Editing an antibody Fv against a DUF861 domain-containing protein

The starting design was an antibody Fv modelled against a DUF861 domain-containing protein from an unclassified Mycolicibacterium, held mainly through its heavy-chain loops. All structures were computed, so every effect on binding is a prediction, not a measurement.

Target: MKGSAMNVAAGQFRLEDAVLEPFELGPDALISGDPKLEIVALHRTADGTVLAGLFRSTPGEYYVSTPGDEVTLVRKGRLIITADDGSVVDVRSGDVYTLAKGVRYTFKVVEDLEDYFVSSNIDGPAS

Starting design: VH: QVQLTESGPGLVAPSQSLSITCTVSGFELYMFSVHWVRQPPGKGLEWLVVILQAGDTFYNSALKSRLSISKDNSKSQVFLKMNSLQTDDTAMYYCARGDPFQYWGQGTTLTVSS VL: DIELTQSPATLSVTPGDSVSLSCRASQSIGNRLHWYQQKSHESPRLLIKYASELMSGIPSRFSGSGSGTDFTLSINSVETEDFGMYFCQQSRGYPLTFGGGTKLEIK

Predicted complex (target, then binder):
């Protein structure tokens, strides 16, 4: 339990009201297509170790790595994820996928994608 | 409200090292890249380096041997270091979010003179 | 490195004139070309992203066009607040590069 008074009220976010911002895909990450990526953070825990947000991408193929372990709900679209060992996951609306912290994946966005993600095990303040 | 603020030493002697900090607010360094761009007095813009969301870095090859970039996500800070400064490193140094660069700091001036 | 060549270097006009500024890339960059305005002693201001997408809050007299290697920023009926420097920037490949700039000044 943290030492000072905490706000214990439940938080609420209406996903339909979220305003996403452009997400930079660096030129070395792009494999093919002309995808447009957007992102927004909805909530970050006080210790900084968990982050929840929304991500969008139009079709294209690119590399992805994340600063934390990710659990992600596909709200819309279709995504094919390839790991460096060649394993493949093909996810669609309603599916959940996971990404391991610091691992590079290949994303192939097949249909306009919208993801709700929770990233955890993010490096926080020194303990 | 997205803000970036540079802070640095102002005046440095030749051959010394530069250390500049970009402090950000209104966004998470886990989610957005930060770039450094400099502008010599009366001249154009020169891109220096980026640190991406997951920590990958890419450097302008002309300056790569003298530059390093790092960040502390929890402190919302990005750090630029440049070694072996010369008088032609005199410039305004900006940090900027993402590419395309919608958000810029106000810049911090570095003067390199004896 | 991808070079961006801006022309003209200086453009002297009277308020109310319509103008076009050119940016040419040394190789194809698709639509990954962005335009900035910079006034004296200020940070650059993003006007247009991805060749033609006008940023929120930028007056509609600004527009961008082009793809591949040839890009144009147009200002329809220049206003006094439009005078300053204009830079193009490519994000197709590292290092990211800027054009040398076009100065828009009052005649």
């Amino acid at each position: 339990m943290k030492g000072s008074a905490m706000n214990v009220a439940a938080g609420q976010f209406r996903l339909e009201d979220a305003v996403l911002e452009p997400f930079e895909l660096g030129p070395d990450a792009l494999i093919s297509g002309d995808p447009k990526l957007e992102i927004v953070a909805l909530h970050r825990t006080a210790d900084g170790t968990v982050l929840a947000g929304l991500f969008r991408s139009t079709p294209g193929e690119y590399y992805v790595s994340t600063p934390g372990d990710e659990v992600t709900l596909v709200r819309k679209g279709r995504l094919i994820i390839t790991a460096d060992d060649g394993s493949v996951v093909d996810v669609r609306s309603g599916d959940v996928y996971t990404l391991a912290k610091g691992v590079r994946y290949t994303f192939k966005v097949v249909e306009d994608l919208e993801d709700y993600f929770v990233s955890s095990n993010i490096d926080g303040p020194a303990s | 409200q997205v803000q970036l603020t540079e802070s640095g030493p102002g005046l440095v002697a030749p051959s010394q090292s530069l250390s500049i900090t970009c402090t950000v607010s209104g966004f998470e360094l886990y989610m957005f890249s930060v770039h450094w761009v400099r502008q010599p007095p009366g001249k154009g813009l020169e891109w220096l380096v980026v640190i991406l969301q997951a920590g990958d870095t890419f450097y302008n090859s002309a300056l790569k041997s003298r530059l390093s970039i790092s960040k502390d996500n929890s402190k919302s800070q990005v750090f630029l270091k440049m070694n072996s400064l010369q008088t032609d490193d005199t410039a305004m140094y900006y940090c900027a979010r993402g590419d395309p660069f919608q958000y810029w700091g106000q810049g911090t001036t570095l003067t390199v003179s004896s | 490195d991808i070079e961006l060549t801006q022309s003209p270097a200086t453009l002297s006009v009277t308020p109310g004139d319509s103008v076009s500024l050119s940016c040419r890339a040394s190789q194809s960059i698709g639509n990954r070309l962005h335009w900035y305005q910079q006034k004296s002693h200020e940070s650059p201001r993003l006007l247009i992203k991805y060749a033609s997408e006008l940023m929120s809050g930028i007056p509609s007299r600004f527009s961008g066009s082009g793809s591949g290697t040839d890009f144009t920023l147009s200002i329809n009926s220049v206003e006094t607040e439009d005078f300053g420097m204009y830079f193009c920037q490519q994000s197709r490949g590292y290092p990211l590069t800027f054009g040398g700039g076009t100065k828009l000044e009052i005649k």

Numbering ran sequentially along each chain, and residues not marked heavy or light belong to the target. Heavy M31 lay against a hydrophobic strand surface of I39, V40, A41, L51 and F117. Salt bridges joined heavy E28 to R44, heavy R97 to E21 and light R32 to D34, while heavy S33, H35 and D99 met the loop residue E24. Each round edited the template, the best design so far.

For the light L96M variant of round one, predicted binding strength was about unchanged. This CDR-L3 leucine had grazed P27, and in a shifted pose methionine grazed E24 instead. The template was kept.

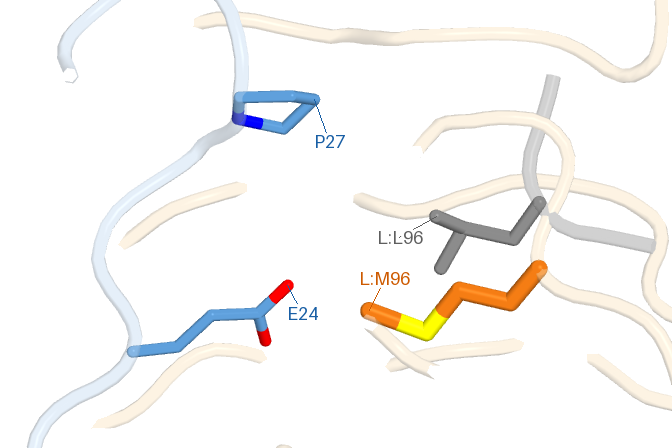
Light L96M near E24 and P27, with the old side chain gray, the new one orange and target residues blue. Throughout, dashed lines are the polar contacts of just the one model drawn; the text follows the consensus of the predictions, so the two can differ.

When light S91D was introduced in round two, the predicted complex was weaker. The CDR-L3 serine had only brushed P27, and the variant could not be placed reliably. An added carboxylate may have been unwelcome near this acidic loop.

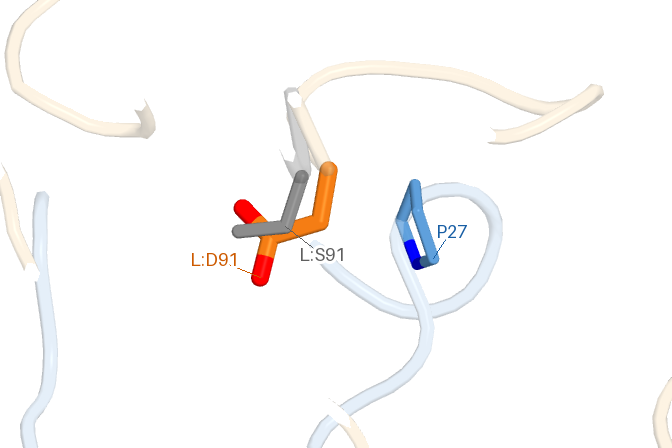
Light S91D beside P27.

With heavy Y30R and light R92F in round three, the modelled association seemed to deteriorate. The CDR-H1 tyrosine had hydrogen-bonded to R44 and rested against L51, P67 and I122, whereas light R92 had skimmed P27. The new arginine might have repelled R44, but the pose was uncertain and neither edit was tested alone.

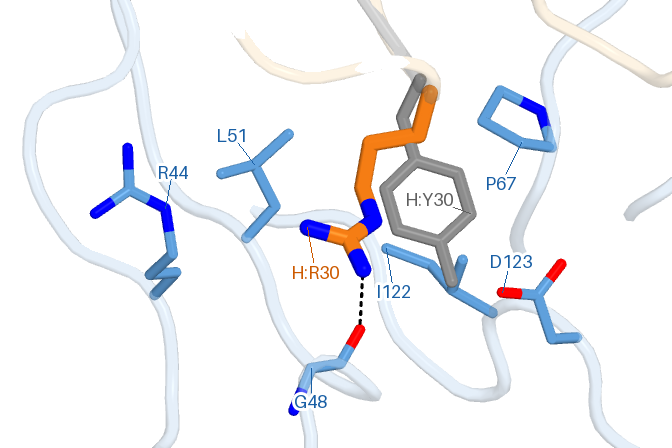
Heavy Y30R with R44, G48, L51, P67, I122 and D123.

Round four evaluated heavy R97V with light S91Y, which hurt predicted binding. Valine could not keep the CDR-H3 salt bridge to E21, and tyrosine added bulk near P27. Either could have mattered, as no dependable pose emerged.

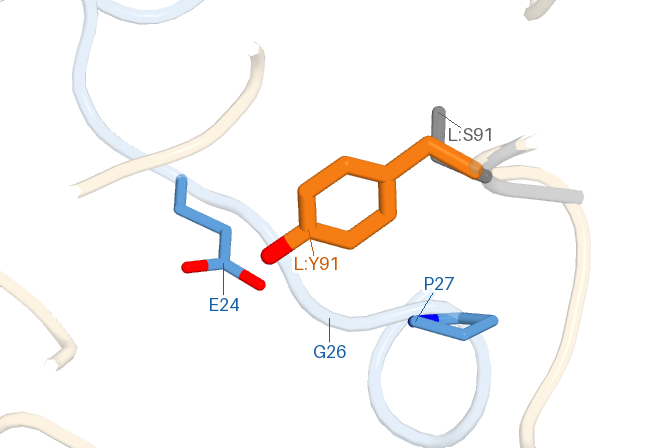
Light S91Y near E24, G26 and P27, with the variant laid onto the earlier design's pose.

In round five, heavy D99A with light Y94K left the computed stability of the complex about the same. Alanine removed a negative charge beside E24 and preserved the backbone hydrogen bond to it. Lysine kept the tyrosine's contact with P27 and formed a salt bridge with D28. These attractive contacts brought no net gain, and the starting design remained the template.

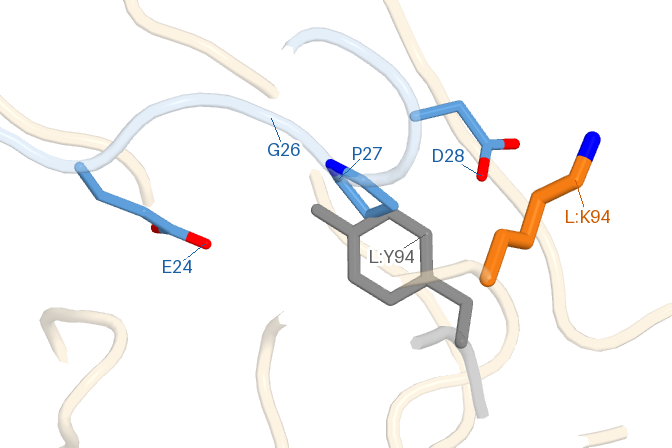
Light Y94K with E24, G26, P27 and D28.

Given heavy Y103L and light R32Y in round six, the template was expected to remain the better binder. Heavy Y103 had scarcely reached E21, but light R32, in CDR-L1, had paired with D34. Losing that salt bridge was a plausible cost, though the variant's placement was too doubtful to tell.

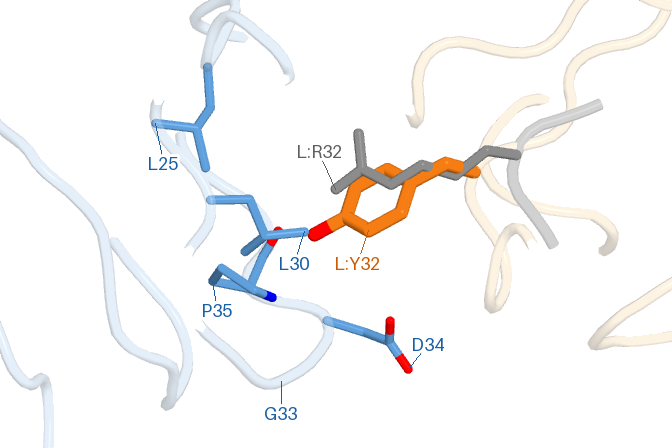
Light R32Y with L25, L30, G33, D34 and P35.

For the heavy D99L variant of round seven, predicted binding strength grew greatly. The CDR-H3 aspartate had held its charge close to E24. Leucine removed that repulsion and made a backbone-to-backbone hydrogen bond with E24, while light K49 gained a salt bridge to the same glutamate. Alanine had also removed the charge, without benefit in its paired edit, so leucine's shape may have mattered too. This variant became the template.

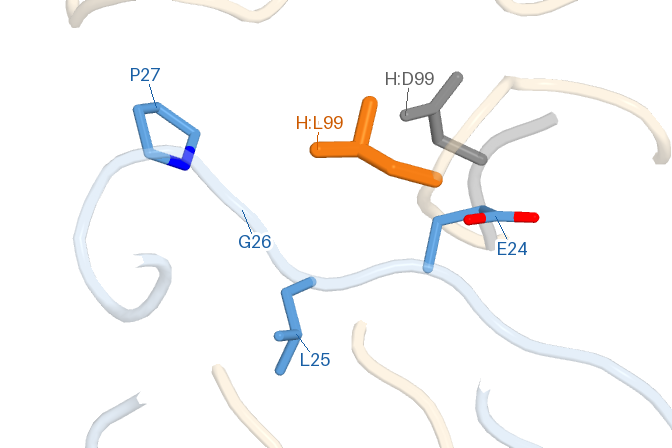
Heavy D99L with E24, L25, G26 and P27.

When heavy L99S and light G93A were introduced in round eight, the predicted complex was much weaker, with no trustworthy pose. Serine gave up leucine's nonpolar bulk beside E24, and alanine added a methyl group where a CDR-L3 glycine had brushed P27. Their effects could not be separated.

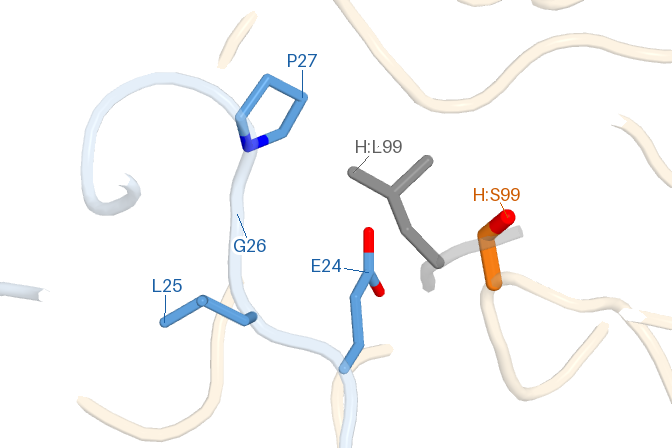
Heavy L99S with E24, L25, G26 and P27.

With heavy S33A and heavy L99M in round nine, the modelled association seemed to deteriorate sharply. Heavy S33 had no persistent target contact in this template, and methionine, though unbranched, was hydrophobic like the leucine beside E24. The variant settled into no clear position, and the old contacts did not explain so large a loss.

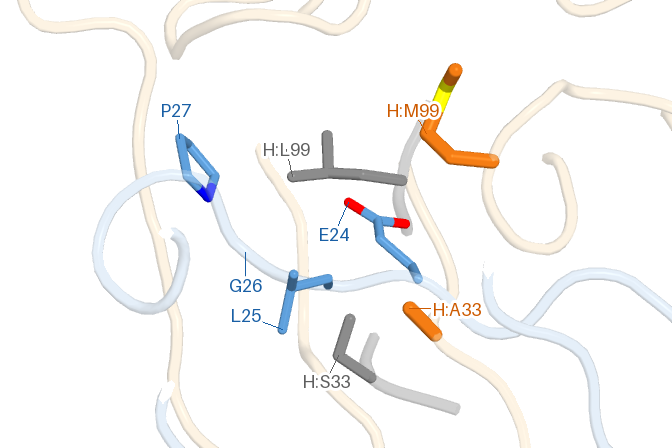
Heavy L99M and heavy S33A with E24, L25, G26 and P27.

Round ten evaluated heavy Y30Q with heavy P100S, which greatly helped predicted binding. Glutamine kept the tyrosine's hydrogen bond to the G48 backbone and its contacts with L51 and I122, but gave up those with R44 and P67. In CDR-H3, proline had merely lain against E24, whereas serine hydrogen-bonded to it through both backbone and side chain. Proline lacks an amide hydrogen, so serine plausibly suited the carboxylate better. In the framework, heavy N73 and S74 gained hydrogen bonds to R44, and heavy N73 also reached the D123 backbone. Credit belonged to the pair, and both edits entered the template.

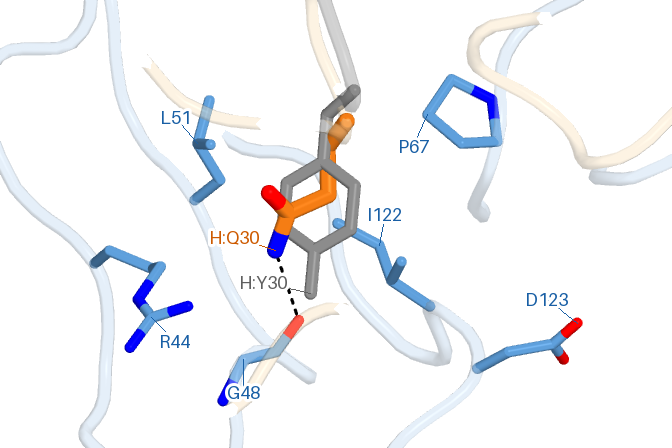
Heavy Y30Q with R44, G48, L51, P67, I122 and D123.

In round eleven, heavy A54L strongly destabilized the computed complex. The CDR-H2 alanine had touched P67, and leucine extended this contact to S65 and T66. However, heavy Q30 lost G48 and I122, and heavy E28 lost L51. The larger side chain probably pushed CDR-H1 out of place, and the edit was dropped.

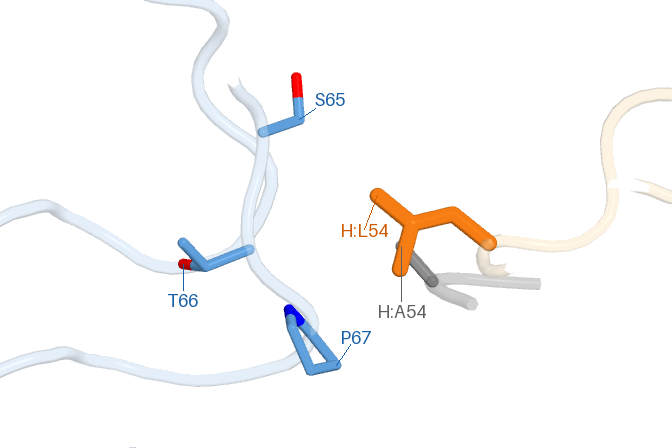
Heavy A54L with S65, T66 and P67.

Given heavy G98Y in round twelve, the template was expected to be roughly matched as a binder. The CDR-H3 glycine had hardly met E24, while tyrosine lay against F23 and E24 and hydrogen-bonded to the E24 backbone. The contacts did not explain the lack of gain, and glycine was retained.

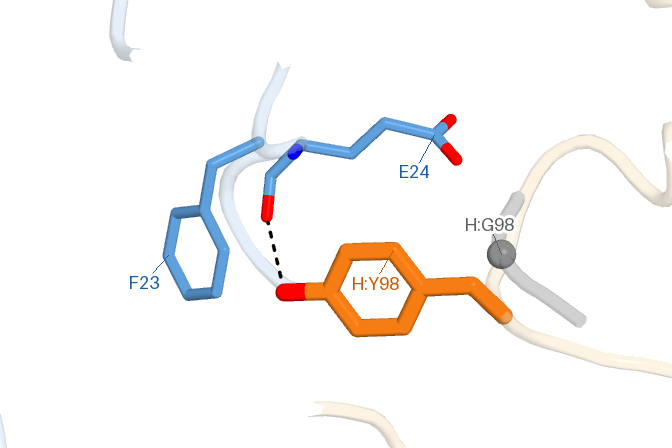
Heavy G98Y with F23 and E24.

For the light S91R and light G93N variant of round thirteen, predicted binding strength shrank greatly. Both original residues had been small and only just in reach of P27, and the new pose was unreliable. Acidic, aromatic and basic replacements for light S91 had now all appeared in poorer designs, suggesting limited room, although only aspartate was tested alone.

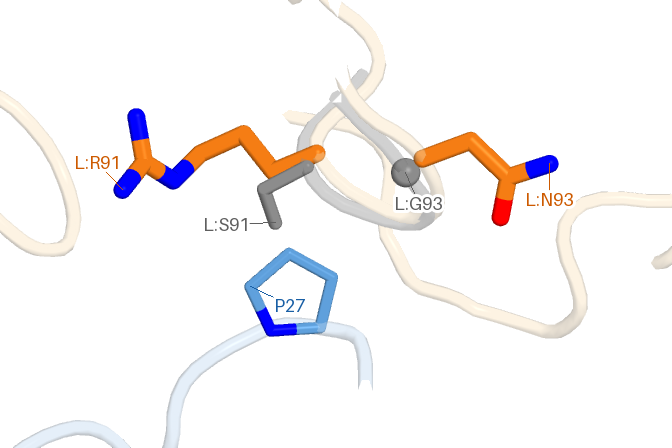
Light S91R and light G93N near P27, with the variant laid onto the earlier design's pose.

When heavy S100T and light Y50F were introduced in round fourteen, the predicted complex was far weaker. Threonine kept the backbone hydrogen bond to E24 but lost serine's side-chain bond. In CDR-L2, tyrosine had touched and hydrogen-bonded to E24, whereas phenylalanine, lacking the hydroxyl, made no lasting contact. Together the edits probably left the carboxylate short of donors.

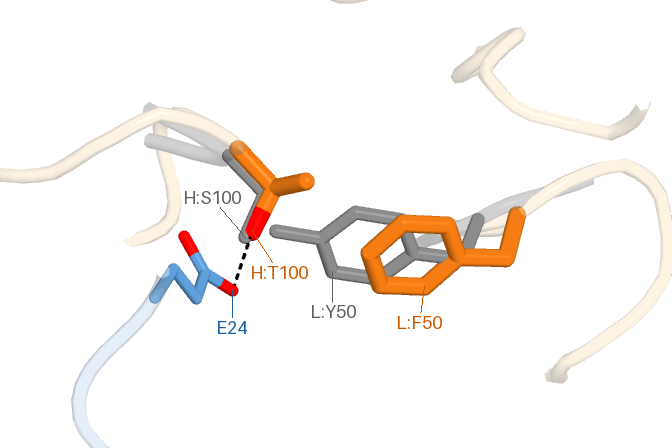
Heavy S100T and light Y50F with E24.

With heavy M31L and heavy L52E in round fifteen, the modelled association seemed to improve. Leucine covered the same hydrophobic surface as methionine, from I39 to F117, perhaps with less flexibility to lose. In CDR-H2, heavy L52 had made no stable contact, and glutamate only grazed G26. Elsewhere, heavy E28 gained A41, and heavy D72 reached P125 and A126. Neither edit was isolated, and both were kept.

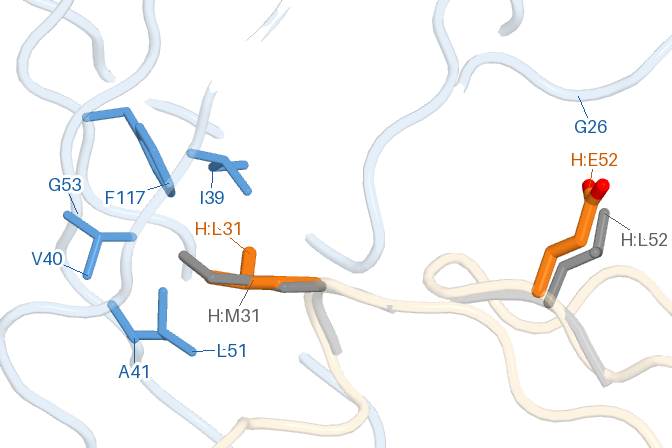
Heavy M31L and heavy L52E with G26, I39, V40, A41, L51, G53 and F117.

That design was the best overall, with a confidently modelled interface and far better predicted binding than the start. It carried heavy Y30Q, M31L, L52E, D99L and P100S, with the light chain unchanged.

Final design: VH: QVQLTESGPGLVAPSQSLSITCTVSGFELQLFSVHWVRQPPGKGLEWLVVIEQAGDTFYNSALKSRLSISKDNSKSQVFLKMNSLQTDDTAMYYCARGLSFQYWGQGTTLTVSS VL: DIELTQSPATLSVTPGDSVSLSCRASQSIGNRLHWYQQKSHESPRLLIKYASELMSGIPSRFSGSGSGTDFTLSINSVETEDFGMYFCQQSRGYPLTFGGGTKLEIK

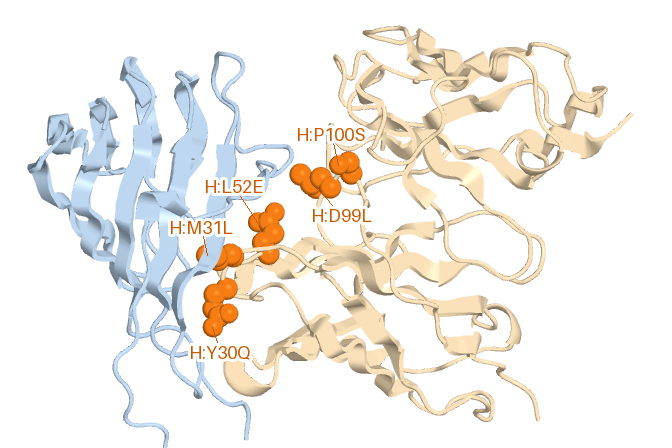
The whole final complex, with the target pale blue, the binder pale orange and side chains that differ from the start as orange spheres.

Against this target, the predictions favored a hydrophobic side chain at heavy 31 over the strand surface, and a neutral glutamine at heavy 30 reaching the G48 backbone. They favored opposite charges from heavy E28 for R44 and heavy R97 for E21, with framework residues heavy 72 to 74 meeting R44 and the target's C-terminal tail. Around E24, they favored leucine at heavy 99 and hydroxyl donors from heavy S100 and light Y50. They disfavored an acid at heavy 99, the loss of those donors, and extra bulk at heavy 54 or, less certainly, at light 91 and 93.